A glutamate on one of the target's helices lies where the CDR1 and CDR2 loops of a nanobody meet the surface. The target is a nematode BPM/SPOP BACK domain-containing protein, possibly just one domain of it. All structures and effects on binding described here come from computation, not experiment.

Target sequence: MCEQALCLNLTNENACETLILADLHSAEQLKHQAIDYINVHANEIMESDGWGCLVRDHPPLLAEVFRALATQQTPPIIMSHPPRKRLKHL

Starting nanobody: QVQLQESGGGLVQAGGSLRLSCAASGSISGMYFQTWYRQAPGKQREWVATMSKGGIMLYASSVEGRFTLSRDNAKNTVYLQMNSLKPEDTAVYYCNLKLRRRDYWGQGTQVTVSS

A model of the two together, with the target as the first chain:
């Protein structure tokens, strides 16, 4: 059985580490899926160990999660592209 | 500090198999990601596969279905099982461990696949 298929089944427990893994290796579809999952389930995920790792060790990626949430409340489309250096200044 | 030691490289015929090991010593606490990279002569270093502490695994498309990560937590060792090897898999394979915001690297192990 392909272990990658198991990693594509997002849960509250694995979403943050999946996001970090996807970003490390430019897996853009998985990255956007993980971001969307985190924003839908934020209340539970903010209590997870993976969230702690995201905050401490991957601040630019946390900024991308926040930007995706903010874009859901403003005109979209342009924000569907991968973030660039400018997002690290958040 | 963490020290990494790769082993298991060698010469193998196309279609053959090898298992690489990456043994870690030192203290590992917190979230980590263990990655295999490879570098062929004259080429840029290429990502091969990564395993997270939670057991999430991601593979480069060039090796998916042929290479498999596994680990033995009692030995602090991660394995890369390489099946159906091709001449283009010939490279020095490097173990990387990303712990917190630091990268630790092994010295590399040579894999040579003859046609």
């Amino acid at each position: 059985m392909c272990e990658q298929a198991l990693c594509l089944n997002l849960t509250n427990e694995n979403a943050c580490e999946t996001l970090i893994l996807a970003d490390l290796h430019s897996a853009e579809q998985l990255k956007h899926q993980a971001i969307d999952y985190i924003n839908v389930h934020a209340n539970e995920i903010m209590e997870s160990d993976g969230w702690g790792c995201l905050v401490r060790d991957h601040p630019p990626l946390l900024a991308e999660v926040f930007r995706a949430l903010a874009t859901q409340q403003t005109p979209p489309i342009i924000m569907s592209h991968p973030p660039r250096k400018r997002l690290k200044h958040l | 500090q963490v020290q990494l030691q790769e082993s298991g490289g060698g010469l193998v015929q196309a279609g053959g198999s090898l298992r690489l090991s990456c043994a870690a010593s030192g203290s590992i606490s917190g979230m980590y990601f263990q990655t295999w990279y490879r570098q062929a002569p004259g080429k840029q270093r290429e990502w091969v596969a990564t395993m997270s502490k939670g057991g999430i695994m991601l593979y480069a498309s060039s090796v998916e279905g042929r290479f498999t990560l596994s680990r033995d937590n009692a030995k602090n060792t991660v394995y890369l099982q390489m099946n159906s090897l091709k001449p283009e898999d010939t490279a020095v394979y490097y173990c990387n461990l990303k712990l917190r915001r630091r990268d630790y690297w092994g010295q590399g192990t040579q894999v040579t696949v003859s046609s």

Residues are numbered sequentially along each chain, not by an antibody scheme. The glutamate is the target's Glu17, and Ile20, Leu21, Leu24 and His25 follow it along the helical face. The binder's CDR3 lies near the target's Arg56 and Asp57. Each trial mutates the incumbent, the best design so far, and is compared with it.

## Trial 1: F33D

F33D replaces a CDR1 ring that rests on the target's Glu17, Ile20 and Leu21. The mutation is predicted to be strongly affinity-reducing. No reliable binding mode emerges, probably because aspartate strips away nonpolar cover and brings negative charge toward Glu17. The starting design stays.

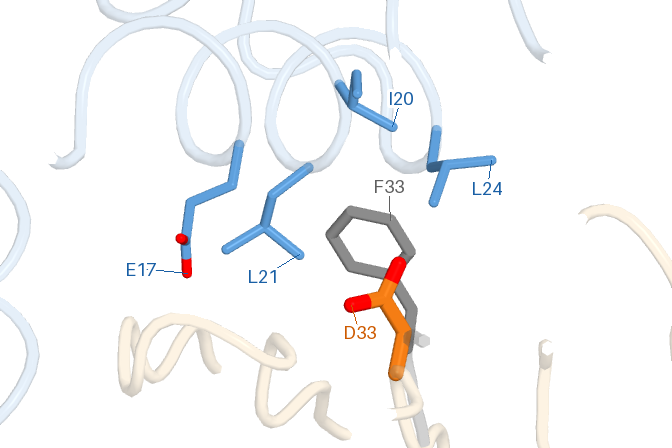
F33D overlaid on the earlier pose, with the old side chain gray, the new one orange and the target's Glu17, Ile20, Leu21 and Leu24 blue. Each close-up shows one of several predicted models, with close polar atoms joined by dashes; only those that persist from model to model count as bonds in the text.

## Trial 2: T50D

The binder's Thr50, in CDR2, contacts the target's Leu21 and hydrogen-bonds to His25. With T50D, predicted binding is about equivalent to the incumbent's, so the mutation is not kept. Aspartate preserves both interactions, suggesting that another small polar group can do this job. Elsewhere, the binder's Met31 reaches Asp49 and its Ser52 settles against Glu17.

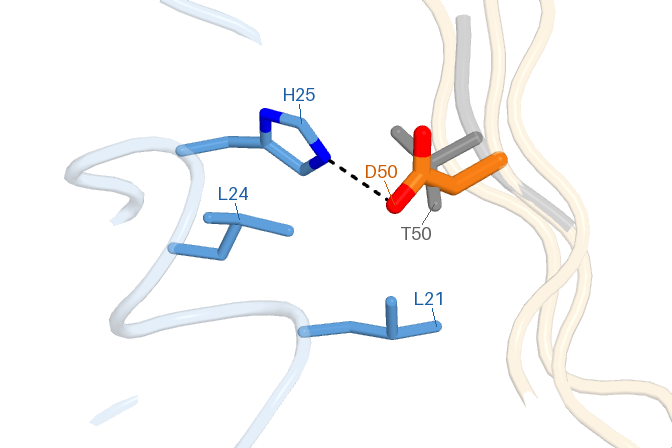
T50D beside the target's Leu21, Leu24 and His25.

## Trial 3: F33R

F33R puts a positive charge in place of the ring lying over the target's Glu17, Ile20 and Leu21. This form is expected to grip far less tightly and is discarded. Its placement on the target is uncertain. With both charges disfavored here, nonpolar packing seems to matter more than pairing with Glu17.

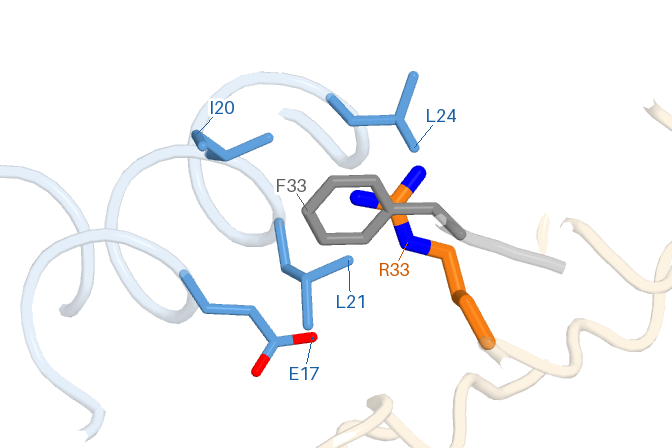
F33R beside the target's Glu17, Ile20, Leu21 and Leu24.

## Trial 4: I56F

I56F enlarges a CDR2 side chain that sits against the target's Asn14 and Leu21. The computed change in binding is a large decrease, and the incumbent stands. The complex cannot be modelled with confidence. Both residues are hydrophobic, so the likely problem is the ring's size and shape.

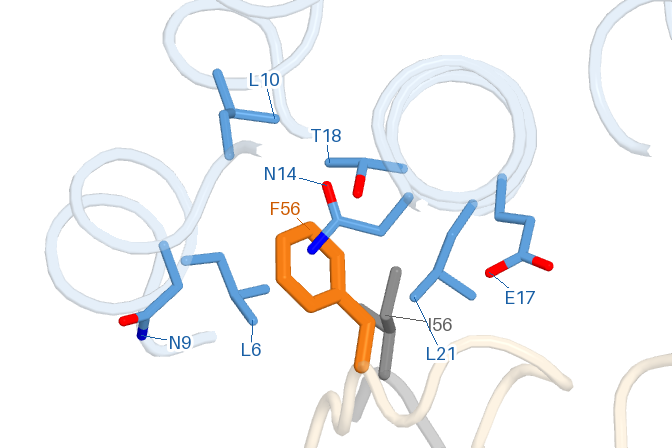
I56F amid the target's Leu6, Asn14, Leu21 and nearby residues.

## Trial 5: S52T

The binder's Ser52, in CDR2, hydrogen-bonds to the target's Glu17. S52T is predicted to be sharply affinity-reducing and is dropped. It yields no dependable docked structure even though the hydroxyl survives, which suggests too little room for an extra methyl group.

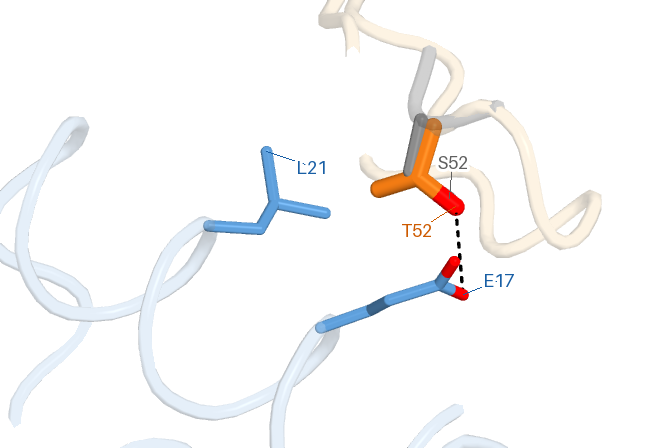
S52T beside the target's Glu17 and Leu21.

## Trial 6: G54R+I56F

G54R+I56F alters the binder's Gly54, whose backbone hydrogen-bonds to the target's Glu17, and Ile56, which contacts Asn14 and Leu21. The pair makes a far poorer predicted binder than the incumbent and is rejected. No convincing complex is found. I56F does comparable damage alone, so arginine offers no evident rescue, but its own effect is unknown.

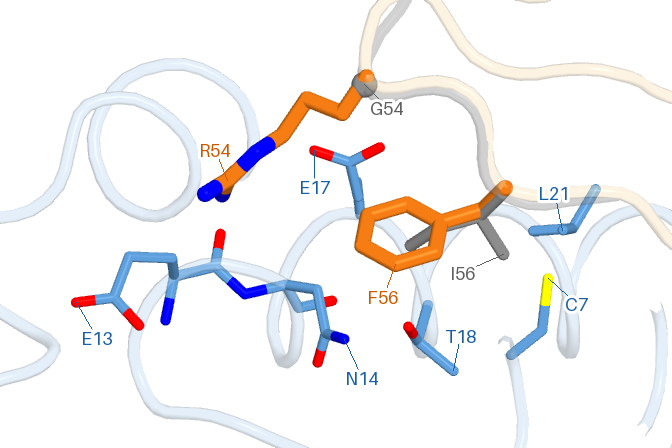
G54R+I56F overlaid on the earlier pose, near the target's Asn14, Glu17, Thr18 and Leu21.

## Trial 7: S52D

S52D swaps the hydroxyl that bonds to the target's Glu17 for a carboxylate. The modelled grip is much weaker, so serine stays. The binder has no well-defined position on the target. Aspartate is larger than serine, cannot normally donate a hydrogen bond and probably repels the glutamate.

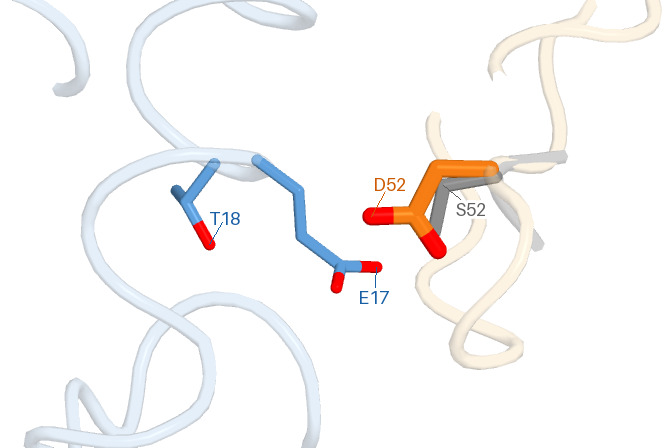
S52D overlaid on the earlier pose, near the target's Glu17 and Thr18.

## Trial 8: T50I+S52R

T50I+S52R removes the binder hydroxyls that bond to the target's His25 and Glu17, respectively, with Thr50 also lying against Leu21. Predicted binding falls steeply, and neither mutation is kept. The docking is unreliable. Isoleucine cannot replace the hydrogen bond and arginine may be too bulky, but their effects cannot be separated.

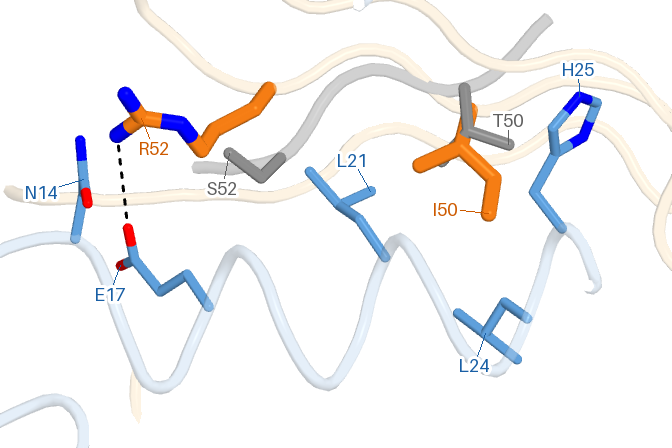
T50I+S52R near the target's Asn14, Glu17, Leu21, Leu24 and His25.

## Trial 9: T35M

T35M lengthens a CDR1 residue that only grazes the target's His25. It is predicted to be roughly affinity-neutral, leaving the incumbent in place. Methionine also just brushes His25, so the extra length apparently finds little to hold. The binder's Ser52 gains packing against Glu17, while its Thr50 loses packing against His25.

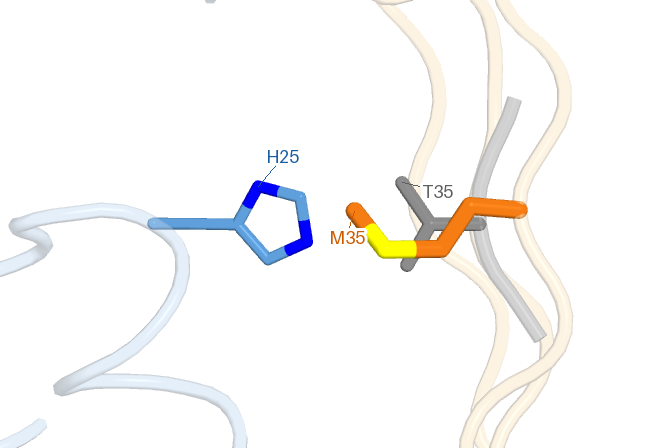
T35M beside the target's His25.

## Trial 10: K53Y

The binder's Lys53, in CDR2, makes only glancing contact with the target's Glu17. K53Y gives a better predicted binder and becomes the incumbent. Tyrosine lies against Glu17, and its broad ring may cover the glutamate's carbon chain better than a flexible lysine does. The binder's Met31 exchanges contact with Glu17 for Asp49, and its Arg101 reaches Pro59.

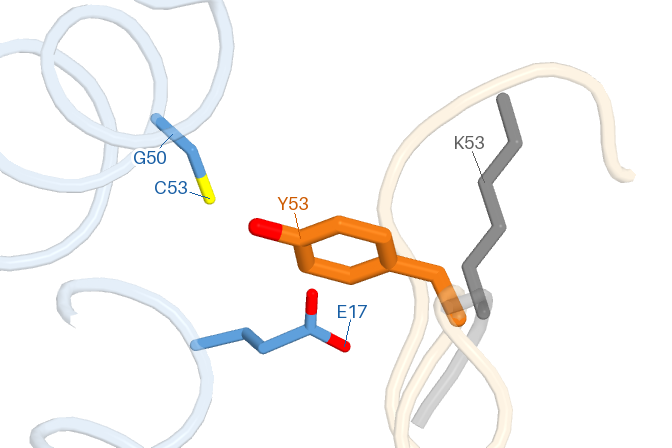
K53Y with the target's Glu17, Gly50 and Cys53.

## Trial 11: M31I

M31I changes a CDR1 side chain that now touches the target's Asp49 and Cys53. This form is expected to hold the target less tightly and is not retained. Isoleucine keeps Cys53 but loses Asp49, and the binder's Arg101 loses Pro59. The shorter, branched chain probably lacks methionine's reach.

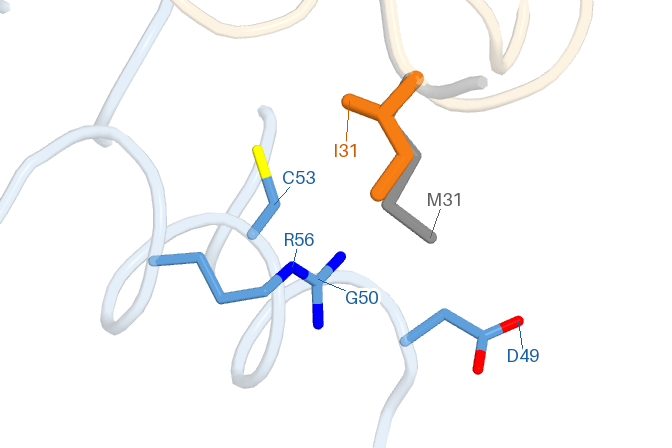
M31I with the target's Asp49, Gly50, Cys53 and Arg56.

## Trial 12: S52L

S52L replaces the serine that both bonds to and nestles against the target's Glu17. Computed binding drops heavily, and the K53Y design remains the incumbent. No trustworthy arrangement of the chains appears. Every replacement tried here is larger than serine, so crowding is a plausible common cause, compounded in leucine by the missing hydroxyl.

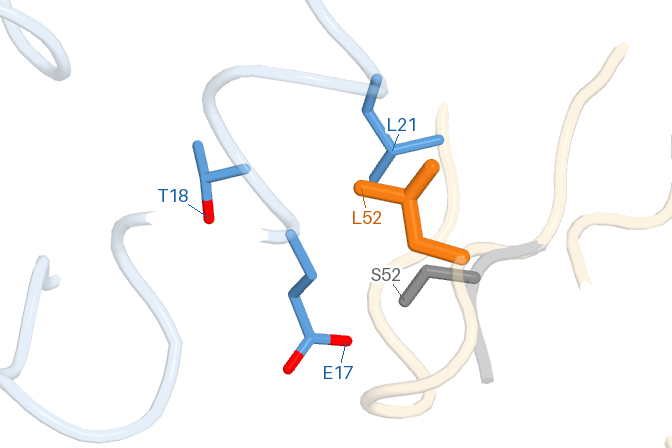
S52L overlaid on the earlier pose, near the target's Glu17, Thr18 and Leu21.

## Trial 13: T50F

T50F installs a ring where the binder's threonine meets the target's Leu21 and hydrogen-bonds to His25. The mutation is predicted to be severely affinity-reducing and is set aside. The binding mode is unresolved. Since aspartate is tolerated, this position appears to need a compact, polar partner for His25.

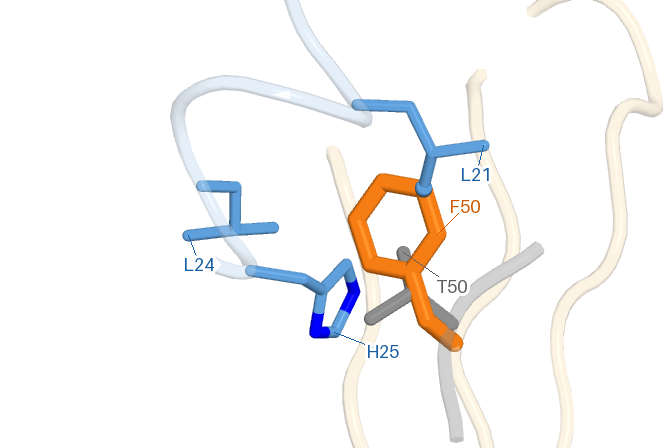
T50F beside the target's Leu21, Leu24 and His25.

## Trial 14: K98L+R100G

K98L+R100G changes two CDR3 residues: Lys98 rests on the target's Leu24, and Arg100 skims Asp57. Predicted binding is better than the incumbent's, and both mutations are carried forward. Leucine keeps the Leu24 contact, while glycine remains marginal to Asp57. Leucine may be the better match for a nonpolar neighbor, and glycine removes a charge that lay near the target's like-charged Arg56 in the starting design. Either or both could be responsible.

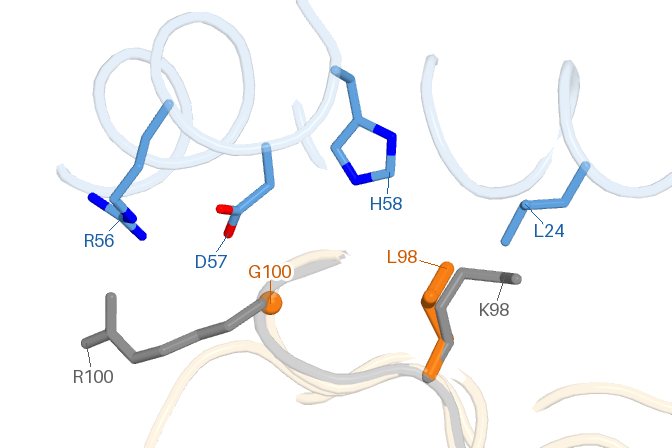
K98L+R100G with the target's Leu24, Arg56, Asp57 and His58.

## Trial 15: T35H+L58Q

T35H+L58Q alters the binder's Thr35, at the fringe of the target's His25, and Leu58, which now contacts Met1 and Leu21. The modelled grip is far looser, and the pair is rejected.

His35 only brushes Leu24 and His25. Gln58 keeps leucine's contacts, adds Leu6 and hydrogen-bonds to His25. However, the binder's Trp47 loses its hydrogen bond to His25, Thr50 loses Leu21 and Phe33 loses Glu17. The new bond seems to come at the cost of established interactions, though neither mutation is tested alone.

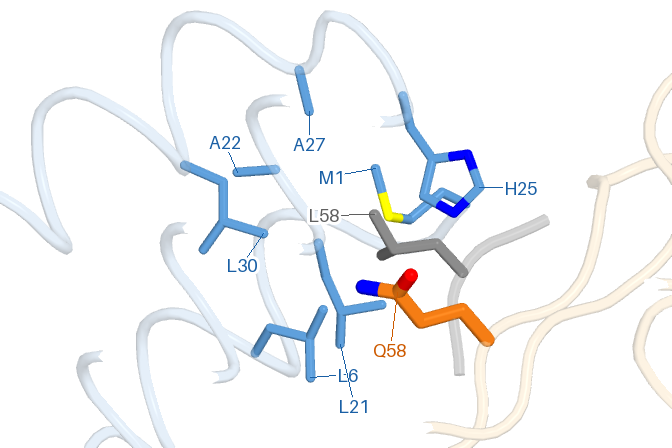
L58Q with the target's Met1, Leu6, Leu21, His25 and neighboring residues.

## Trial 16: Y59D

Y59D replaces a CDR2 tyrosine that scarcely reaches the target's Met1. Computed binding increases, making this the incumbent. Aspartate has only a faint contact with Glu3, which the binder's Leu58 now lies against. A small local shift may help, but the contacts do not clearly explain the gain.

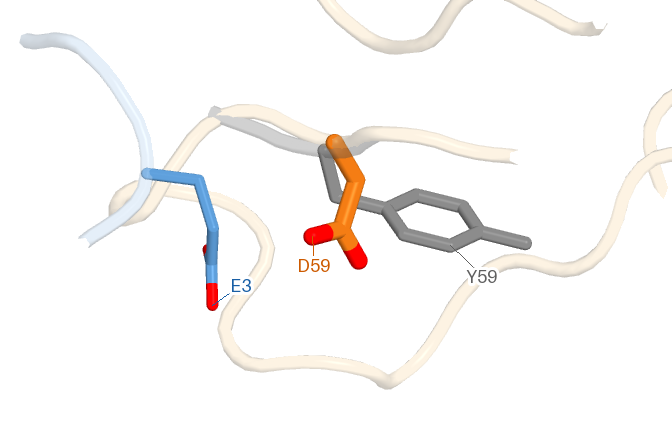
Y59D near the target's Glu3.

## Trial 17: D103N

D103N neutralizes a CDR3 residue with no persistent target contact. It is predicted to be affinity-enhancing and is kept. Asparagine also stays clear of the target, while the binder's Leu58 trades Glu3 for Leu6. The effect is presumably indirect, and the contacts leave its cause open.

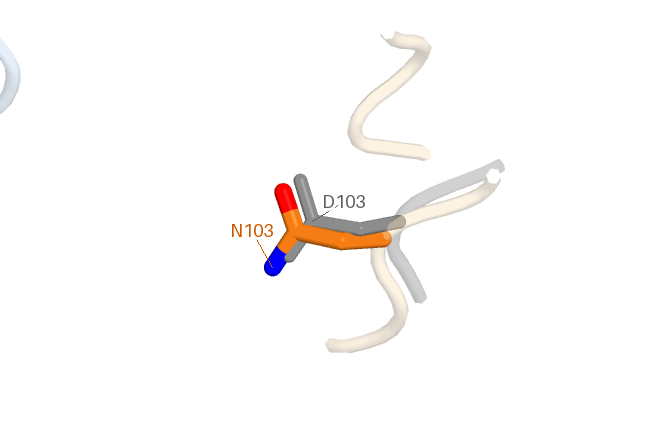
D103N, with no target residue close enough to be drawn.

## The resulting design

The overall best design carries K53Y+K98L+R100G+Y59D+D103N. Its interface is confidently modelled, and its predicted binding is far better than that of the starting nanobody.

Final sequence: QVQLQESGGGLVQAGGSLRLSCAASGSISGMYFQTWYRQAPGKQREWVATMSYGGIMLDASSVEGRFTLSRDNAKNTVYLQMNSLKPEDTAVYYCNLLLGRRNYWGQGTQVTVSS

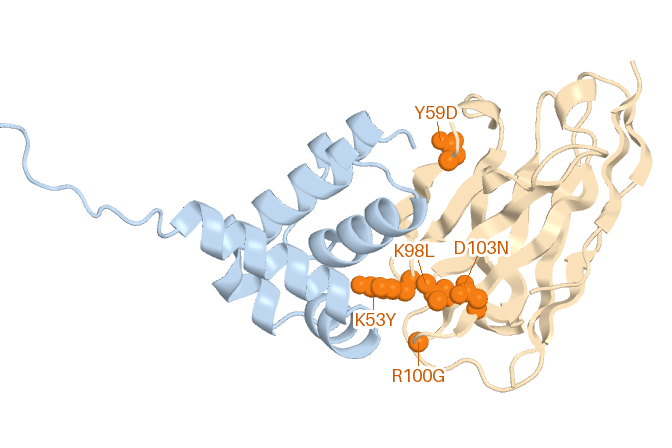
The whole final complex, with the target pale blue, the binder pale orange and the side chains that differ from the start as orange spheres.

## What this target wants

The predictions favor nonpolar cover for the target's Ile20, Leu21 and Leu24, with closely fitted hydrogen bonds on either side. The binder's Phe33 spans this patch, Ile56 and Leu58 lie against Leu6 and Leu21, and Leu98 meets Leu24. The target's Glu17 takes hydrogen bonds from Ser52 and the Gly54 backbone, with the Tyr53 ring alongside. Its His25 pairs with the binder's Trp47 and a small polar residue at position 50, where threonine and aspartate fare alike.

Farther out, the models favor the long Met31 reaching the target's Asp49 and Cys53. The binder's Arg101 bonds to the Arg56 backbone and rests on Asp57 and Pro59. Leu98 and Gly100 are supported only as a pair, and Asp59 and Asn103 help for unclear reasons.

The predictions argue against charge at binder position 33, anything larger than serine at 52, a bulky ring at 50 or 56, and a shorter, branched chain at 31. They also caution against gaining a hydrogen bond to the target's His25 at the expense of existing contacts.